# Side-chain replacements in a minibinder for DNA polymerase III subunit chi

A tryptophan, with its broad indole ring, stood out from a helix at the binding site, close to a loop bearing a phenylalanine. The target was DNA polymerase III subunit chi from Piscirickettsiaceae, and the binder was a helical miniprotein of 68 residues.

Target sequence: MNTNAMPSDTPDVLFYVLNSSDLASRQHFVCKLVQKIWQQNRHCDICCHHPAELTALDEAIWLFKPEAFIPHAIAQNPPAPIQLWFDQVDRPCHDILVNLHPDFQTYFQSYQRTIEVLDQSPELIQRGRDRWRRYQSLGFDPVLHKIP

Starting binder sequence: MTKEEIEKRLLLMMIKIQPLEAKTKNPALKKAYKRVVQLAKKAVKSAKNSDFDEFDKAATALLARLRQ

The predicted pose of the binder on its target:
């Protein structure tokens, strides 16, 4: 789970494509990702669509490692370093966006980094193809990371 | 307190502690931090004021030691 430590003048777009196809595996990867983000002193918004998935992810982050604490909250004001959002991000952190929502997030350009987390389920394969094309059409050059 | 209020107060304390814990090499302070994390997770899970009070006491003591 490597992140580029060198900041750039332009926002970047990363695709993580998991070799699994189940929700639990995708959410576990997101836990690893946000732990790394926090360890690098960065902030992140996670955009979700289903309330049950949001609740499950919130619990997964709480329980990720017994002796580790990842500071996160759901749409809290003032914000936690890691924020979960239902449907849309009302108050962007402007650092890292993790998009778990089925919709394309048009406000992604206000972030330094946008991350798409996809897997081998049929829905997410198609979503990945559509989003890759969409980012390219907007002038971005997405980077692909396949996760074993 | 509500579960949300417990989580908010706990988060504010842990944000103060974590940067200072990252700087120390003192094994006793690192051990105390691990206990504070366990108490934090217990308080969030139970949503009981008594569990938050136990967390808060331990976290406050740890923060004071880290600031010395």
């Amino acid at each position: 789970m490597n992140t580029n430590a060198m900041p750039s003048d332009t926002p970047d777009v990363l695709f993580y494509v998991l070799n699994s196809s189940d929700l639990a595996s995708r959410q576990h990867f997101v836990c690893k990702l946000v732990q790394k983000i926090w360890q690098q002193n960065r902030h992140c918004d996670i955009c979700c669509h289903h309330p049950a998935e949001l609740t499950a992810l919130d619990e997964a982050i709480w329980l990720f490692k017994p002796e580790a604490f990842i500071p996160h909250a759901i749409a809290q004001n003032p914000p936690a370093p890691i924020q979960l959002w239902f449907d849309q991000v009302d108050r962007p952190c402007h650092d890292i966006l993790v998009n778990l929502h089925p919709d394309f997030q048009t406000y992604f350009q206000s972030y330094q980094r946008t991350i798409e987390v996809l897997d081998q389920s049929p829905e997410l394969i198609q979503r990945g193809r559509d989003r890759w094309r969409r980012y390219q059409s907007l002038g971005f050059d997405p980077v692909l990371h396949k996760i074993p | 307190m509500t579960k949300e209020e417990i989580e908010k107060r706990l988060l504010l304390m842990m944000i103060k502690i974590q940067p200072l814990e990252a700087k120390t090499k003192n094994p006793a302070l690192k051990k105390a931090y691990k206990r504070v994390v366990q108490l934090a997770k217990k308080a969030v899970k139970s949503a009981k004021n008594s569990d938050f009070d136990e967390f808060d006491k331990a976290a406050t003591a740890l923060l004071a030691r880290l600031r010395q």

All structures and outcomes described here were computed, and none was measured.

In the starting model, binder helices 1 and 2 lay against the target's Trp62 and the loop around its Phe69. Each mutant carried one replacement and was compared with the template, meaning the best design up to that point.

## K41N

With K41N, the binder likely ranked far below the template in predicted binding. Lys41, in binder helix 2, had hydrogen-bonded to the target backbone at Trp62, Lys65, Pro66 and Ala68. A lysine ammonium group is well suited to a cluster of carbonyl oxygens, and the shorter, neutral asparagine probably could not reach them. The mutant could not be placed reliably on the target, and lysine was kept.

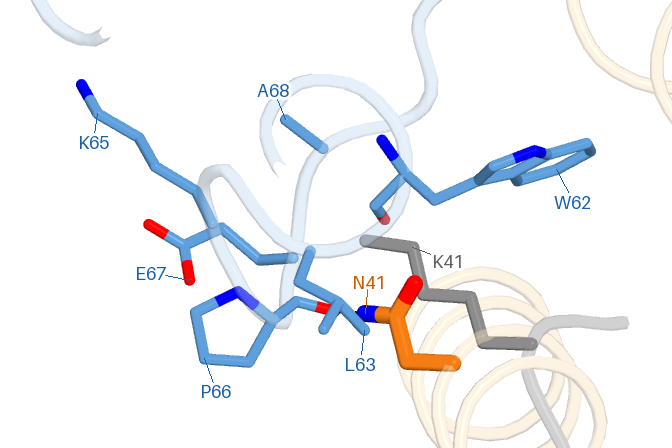
K41N beside target Trp62 and Lys65 to Ala68, with the old side chain gray, the new one orange and target residues blue. Here and below, any dashes link polar atoms that lie close in one sampled model; the text goes by what most predictions agree on, which may be fewer bonds.

## Q38R

Variant Q38R behaved in the prediction as an improved binder. Gln38, in binder helix 2, had made no consistent contact, whereas arginine just grazed the target's Glu67. So light a touch explained little, although a positive charge near that carboxylate may have helped. This mutant became the template.

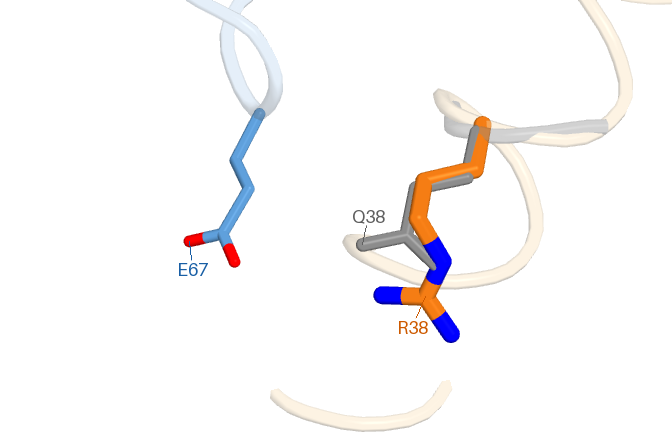
Q38R beside target Glu67.

## K41F

The modelled interface after K41F was plausibly far less stable. The template's Lys41 had rested against target Trp62 while bonding to the nearby backbone. Phenylalanine could in principle pack against a tryptophan, but its side chain donates no hydrogen bonds, which may explain why no convincing complex emerged. The template was unchanged.

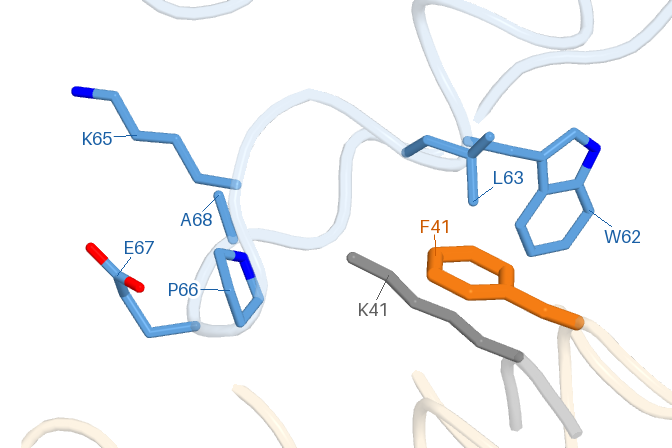
K41F with target Trp62, Leu63 and Lys65 to Ala68.

## L11F

With L11F, predicted binding fell far below that of the template. Leu11, in binder helix 1, had nestled against target Phe69, Pro71 and Ala80. The mutant had no dependable binding geometry. Because phenylalanine is also hydrophobic, its larger, rigid ring was the likelier problem, and leucine stayed.

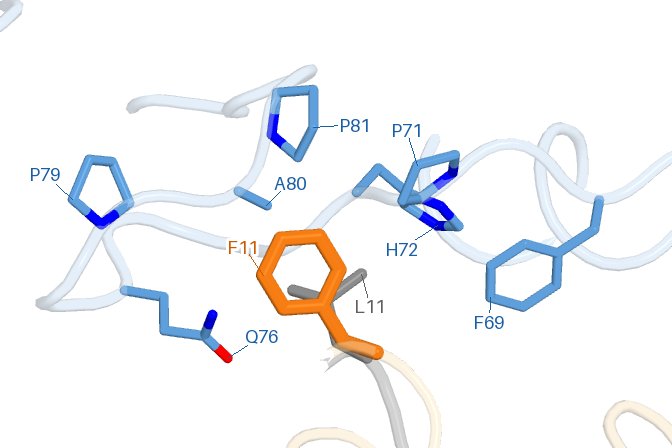
L11F among target residues including Phe69, Pro71 and Ala80.

## K8H

Variant K8H behaved in the model as a compromised binder. Lys8, in binder helix 1, had lain along target Gln76 and hydrogen-bonded to the backbone of Asn77. Histidine touched target Pro78 instead, which apparently did not repay those losses. The replacement was dropped.

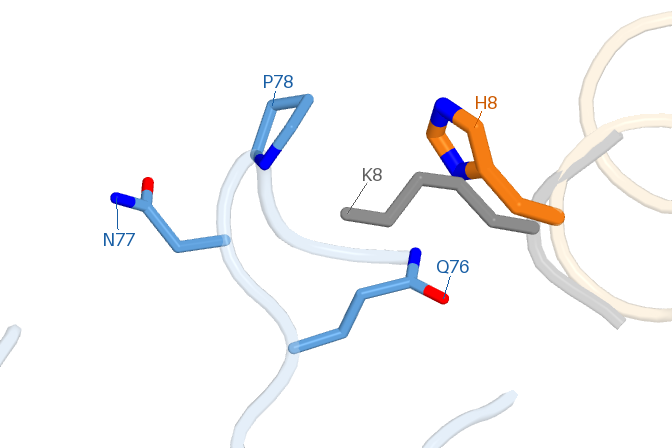
K8H near target Gln76, Asn77 and Pro78.

## L10M

The computed interface after L10M was plausibly less stable. In the template, Leu10 of binder helix 1 leaned on target Phe69, whereas methionine met Trp62 instead. Elsewhere, binder Val37 lost Phe69, binder Lys8 lost its bond to Asn77, and binder Glu7 approached the target's like-charged Asp58. The flexible side chain may have seated the binder less favorably, and it was not adopted.

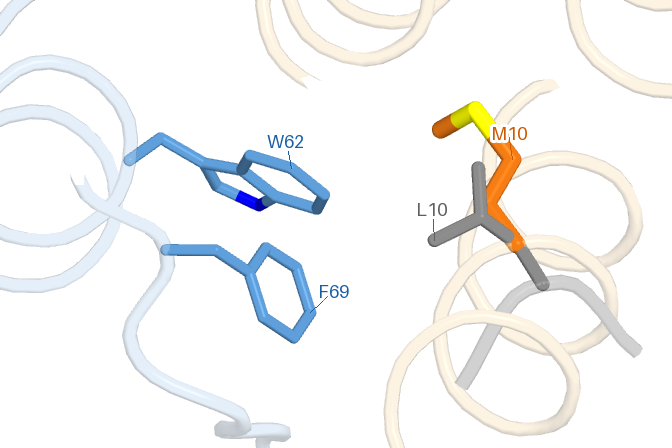
L10M with target Trp62 and Phe69.

## K8T

With K8T, the binder was predicted to rank below the template. Threonine formed a hydrogen bond to target Gln76, but lysine's packing there and its bond to the Asn77 backbone were gone. Binder Glu7 again neared target Asp58. Together with K8H, this suggested that the reach of lysine was useful in this template, and Lys8 was retained.

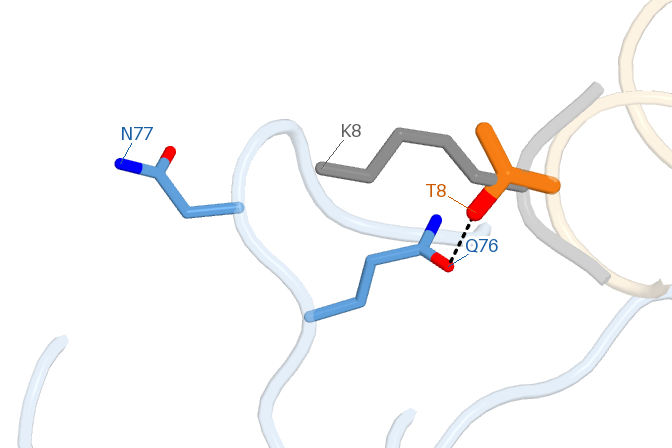
K8T beside target Gln76 and Asn77.

## L10Y

Variant L10Y behaved in the calculation as a severely compromised binder. The binder's Leu10 had contacted target Phe69, but with tyrosine no trustworthy arrangement of the two proteins was found. A bulky ring with a polar hydroxyl probably fitted poorly beside the target's own aromatic rings. The mutant was set aside.

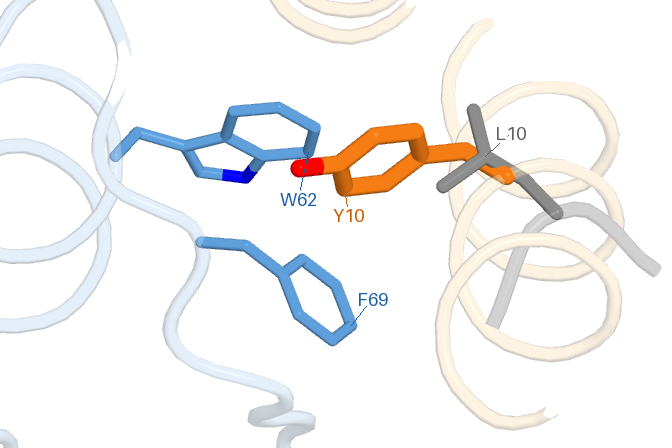
L10Y near target Trp62 and Phe69.

## V37R

The predicted interface after V37R was far less stable. Val37, in binder helix 2, had sat against Glu67 and Phe69 of the target loop. Although arginine can pair with glutamate, the mutant's position on the target was uncertain. A long, charged side chain presumably could not occupy the close quarters that suited valine, which was kept.

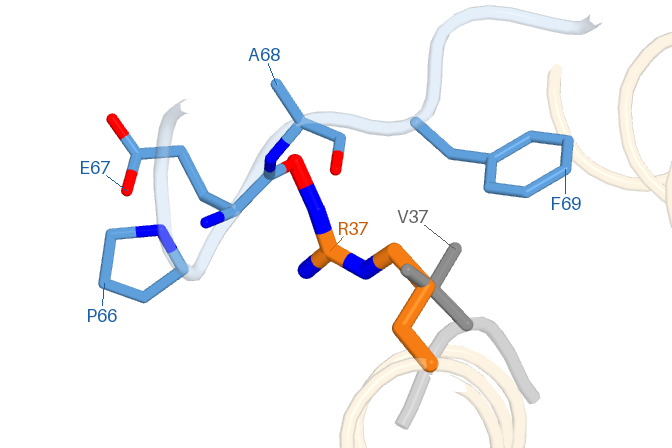
V37R against the target loop from Pro66 to Phe69.

## A40I

With A40I, the binder likely ranked below the template in computed binding. Ala40, in binder helix 2, had only brushed target Phe69, whereas isoleucine packed against both Trp62 and Phe69.

The neighboring contacts changed as well. Binder Leu10 and Leu11 both lost Phe69, with Leu10 turning to Trp62, and binder Lys8 lost its bond to Asn77. Binder Glu7 gained a hydrogen bond to Trp62 but drew near Asp58. The added bulk seemed to displace existing packing, and alanine remained.

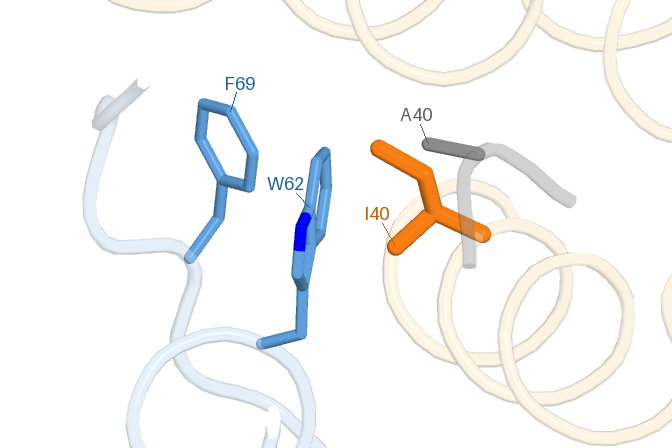
A40I with target Trp62 and Phe69.

## V44E

Variant V44E was predicted to be a much poorer binder. Val44, in binder helix 2, had covered part of target Trp62, and the glutamate mutant had no well-defined binding mode. Stripping water from a carboxylate to place it against a largely nonpolar ring is costly, which probably accounted for the result. Valine was retained.

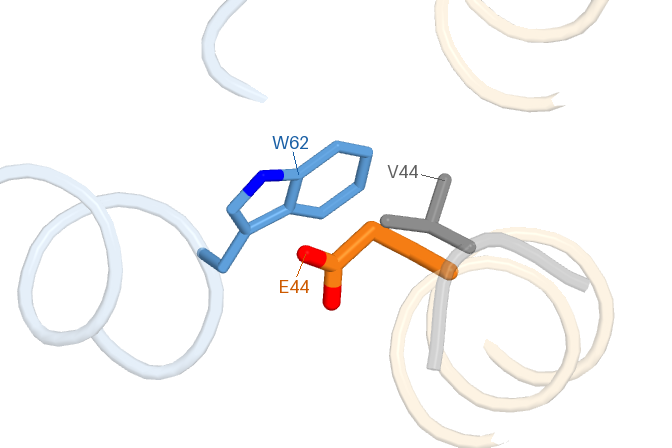
V44E beside target Trp62.

## Q18T

The modelled interface after Q18T was plausibly much less stable. Gln18, in binder helix 1, had packed against target Trp38 and hydrogen-bonded both to that residue and to the backbone of Phe69. Threonine is also polar but was probably too short to span these partners. No reliable complex was obtained, and glutamine stayed.

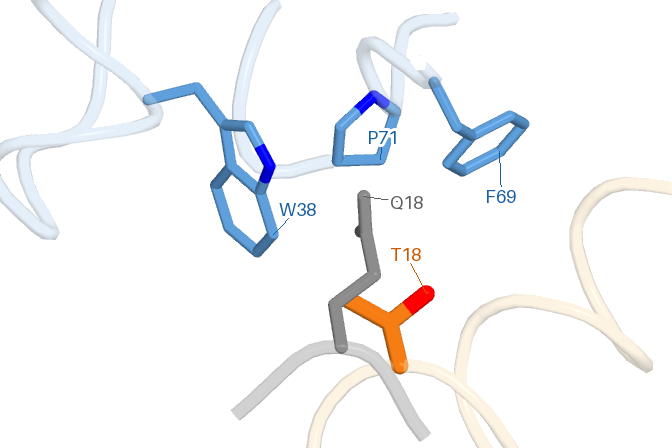
Q18T with target Trp38, Phe69 and Pro71.

## K41I

With K41I, the binder ranked far below the template in expected binding. Isoleucine rested on target Pro66, and binder Lys45 gained contact with target Leu63, but the hydrogen bonds from Lys41 to the target backbone were lost. Amide, aromatic and aliphatic replacements had all fared badly here, suggesting a need for a long, positively charged donor. The template kept Lys41.

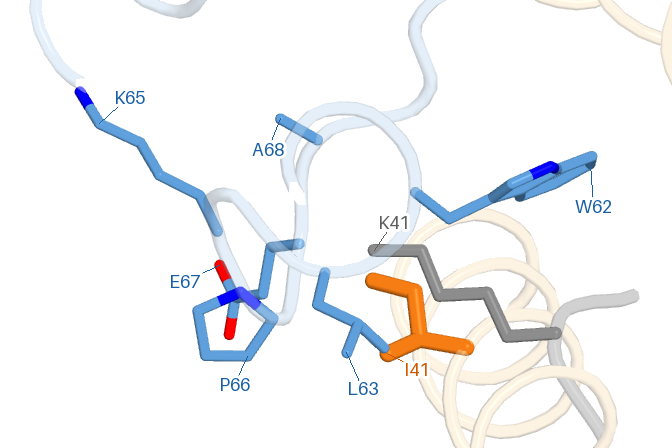
K41I among target residues including Trp62, Leu63 and Pro66.

## T60K

Variant T60K behaved in the prediction as a weaker binder. Neither threonine nor lysine at this position in binder helix 3 made lasting contact with the target. The only contact gained was between binder Gln18 and target Phe69, so the contacts did not explain the decline. The replacement was discarded.

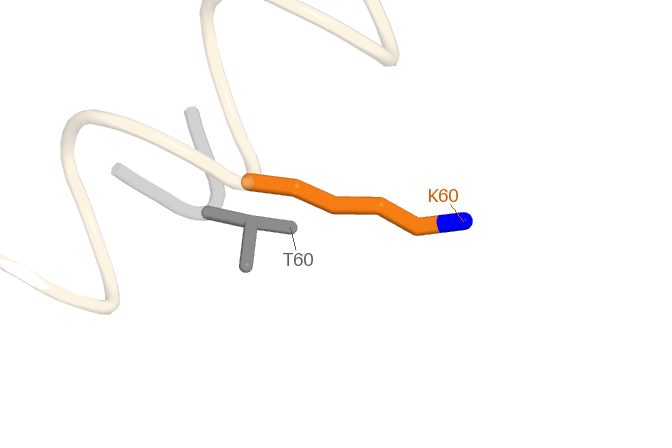
T60K, with no target residue close enough to be drawn.

## L10I

The computed interface after L10I was plausibly far more stable. The template's Leu10 had touched only target Phe69, whereas isoleucine engaged Trp62 as well. Its compact, β-branched shape appeared to bridge the rings, which neither methionine nor tyrosine had been seen to do.

The gain came despite apparent costs. Binder Lys8 left target Gln76 and Asn77, binder Lys41 lost its bond to the Pro66 backbone, and binder Glu7 moved close to Asp58. The Lys8 contacts were therefore dispensable in this setting. This mutant, carrying Q38R and L10I, became the template.

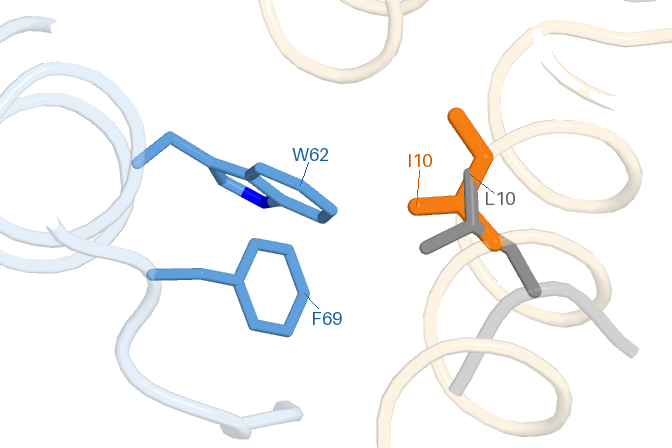
L10I beside target Trp62 and Phe69.

## E7K

With E7K, the binder likely ranked far above the template in predicted binding. Glu7, in binder helix 1, had packed against target Trp62 while holding a negative charge near Asp58. Lysine preserved that packing and formed salt bridges with target Asp58 and Glu59, so the gain probably came from turning repulsion into attraction.

Binder Lys3 also paired with Glu59 and binder Leu11 reached target Pro78, although binder Glu4 now lay near Asp58. The replacement was carried forward.

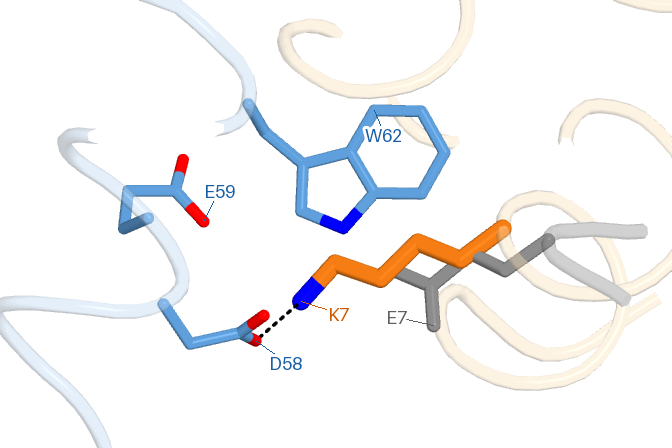
E7K with target Asp58, Glu59 and Trp62.

## E7K, L10I and Q38R together

The best design combined these three replacements. Its predicted binding ranked far above that of the start, and its interface was modelled with confidence. Binder Arg38, which had at first only grazed target Glu67, now packed against it and formed a salt bridge.

Final binder sequence: MTKEEIKKRILLMMIKIQPLEAKTKNPALKKAYKRVVRLAKKAVKSAKNSDFDEFDKAATALLARLRQ

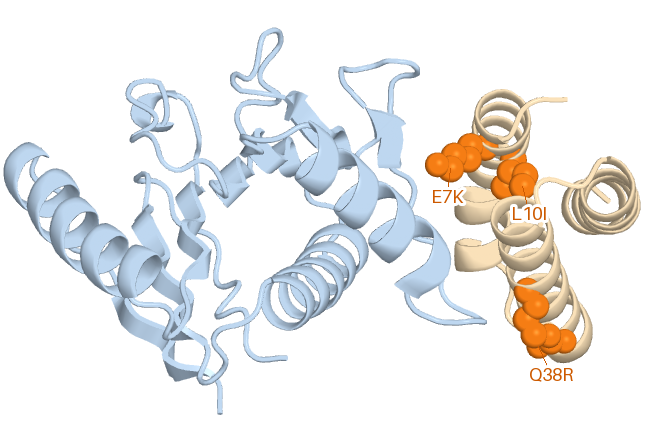
The whole final complex, with the target pale blue, the binder pale orange and the side chains that differ from the start as orange spheres.

## What the target wanted from a binder

The predictions favored aliphatic side chains of closely matched size around the target's Trp62 and Phe69: isoleucine at binder position 10, leucine at 11, valine at 37 and 44, and a small alanine at 40. Binder Met14 also contacted Phe69, but it was never varied.

They also favored long polar side chains that could reach the target backbone, above all binder Lys41 and Gln18. Lysine was preferred at position 8 too, although that comparison preceded the loss of its contacts. Positive charge was favored at binder position 7, facing target Asp58 and Glu59, and at 38, facing Glu67.

The changes to avoid, by these predictions, were aromatic rings at binder positions 10 and 11, methionine at 10, extra bulk at 40, charged replacements for the valines, negative charge at 7, and side chains that gave up the hydrogen bonds at 18 or 41.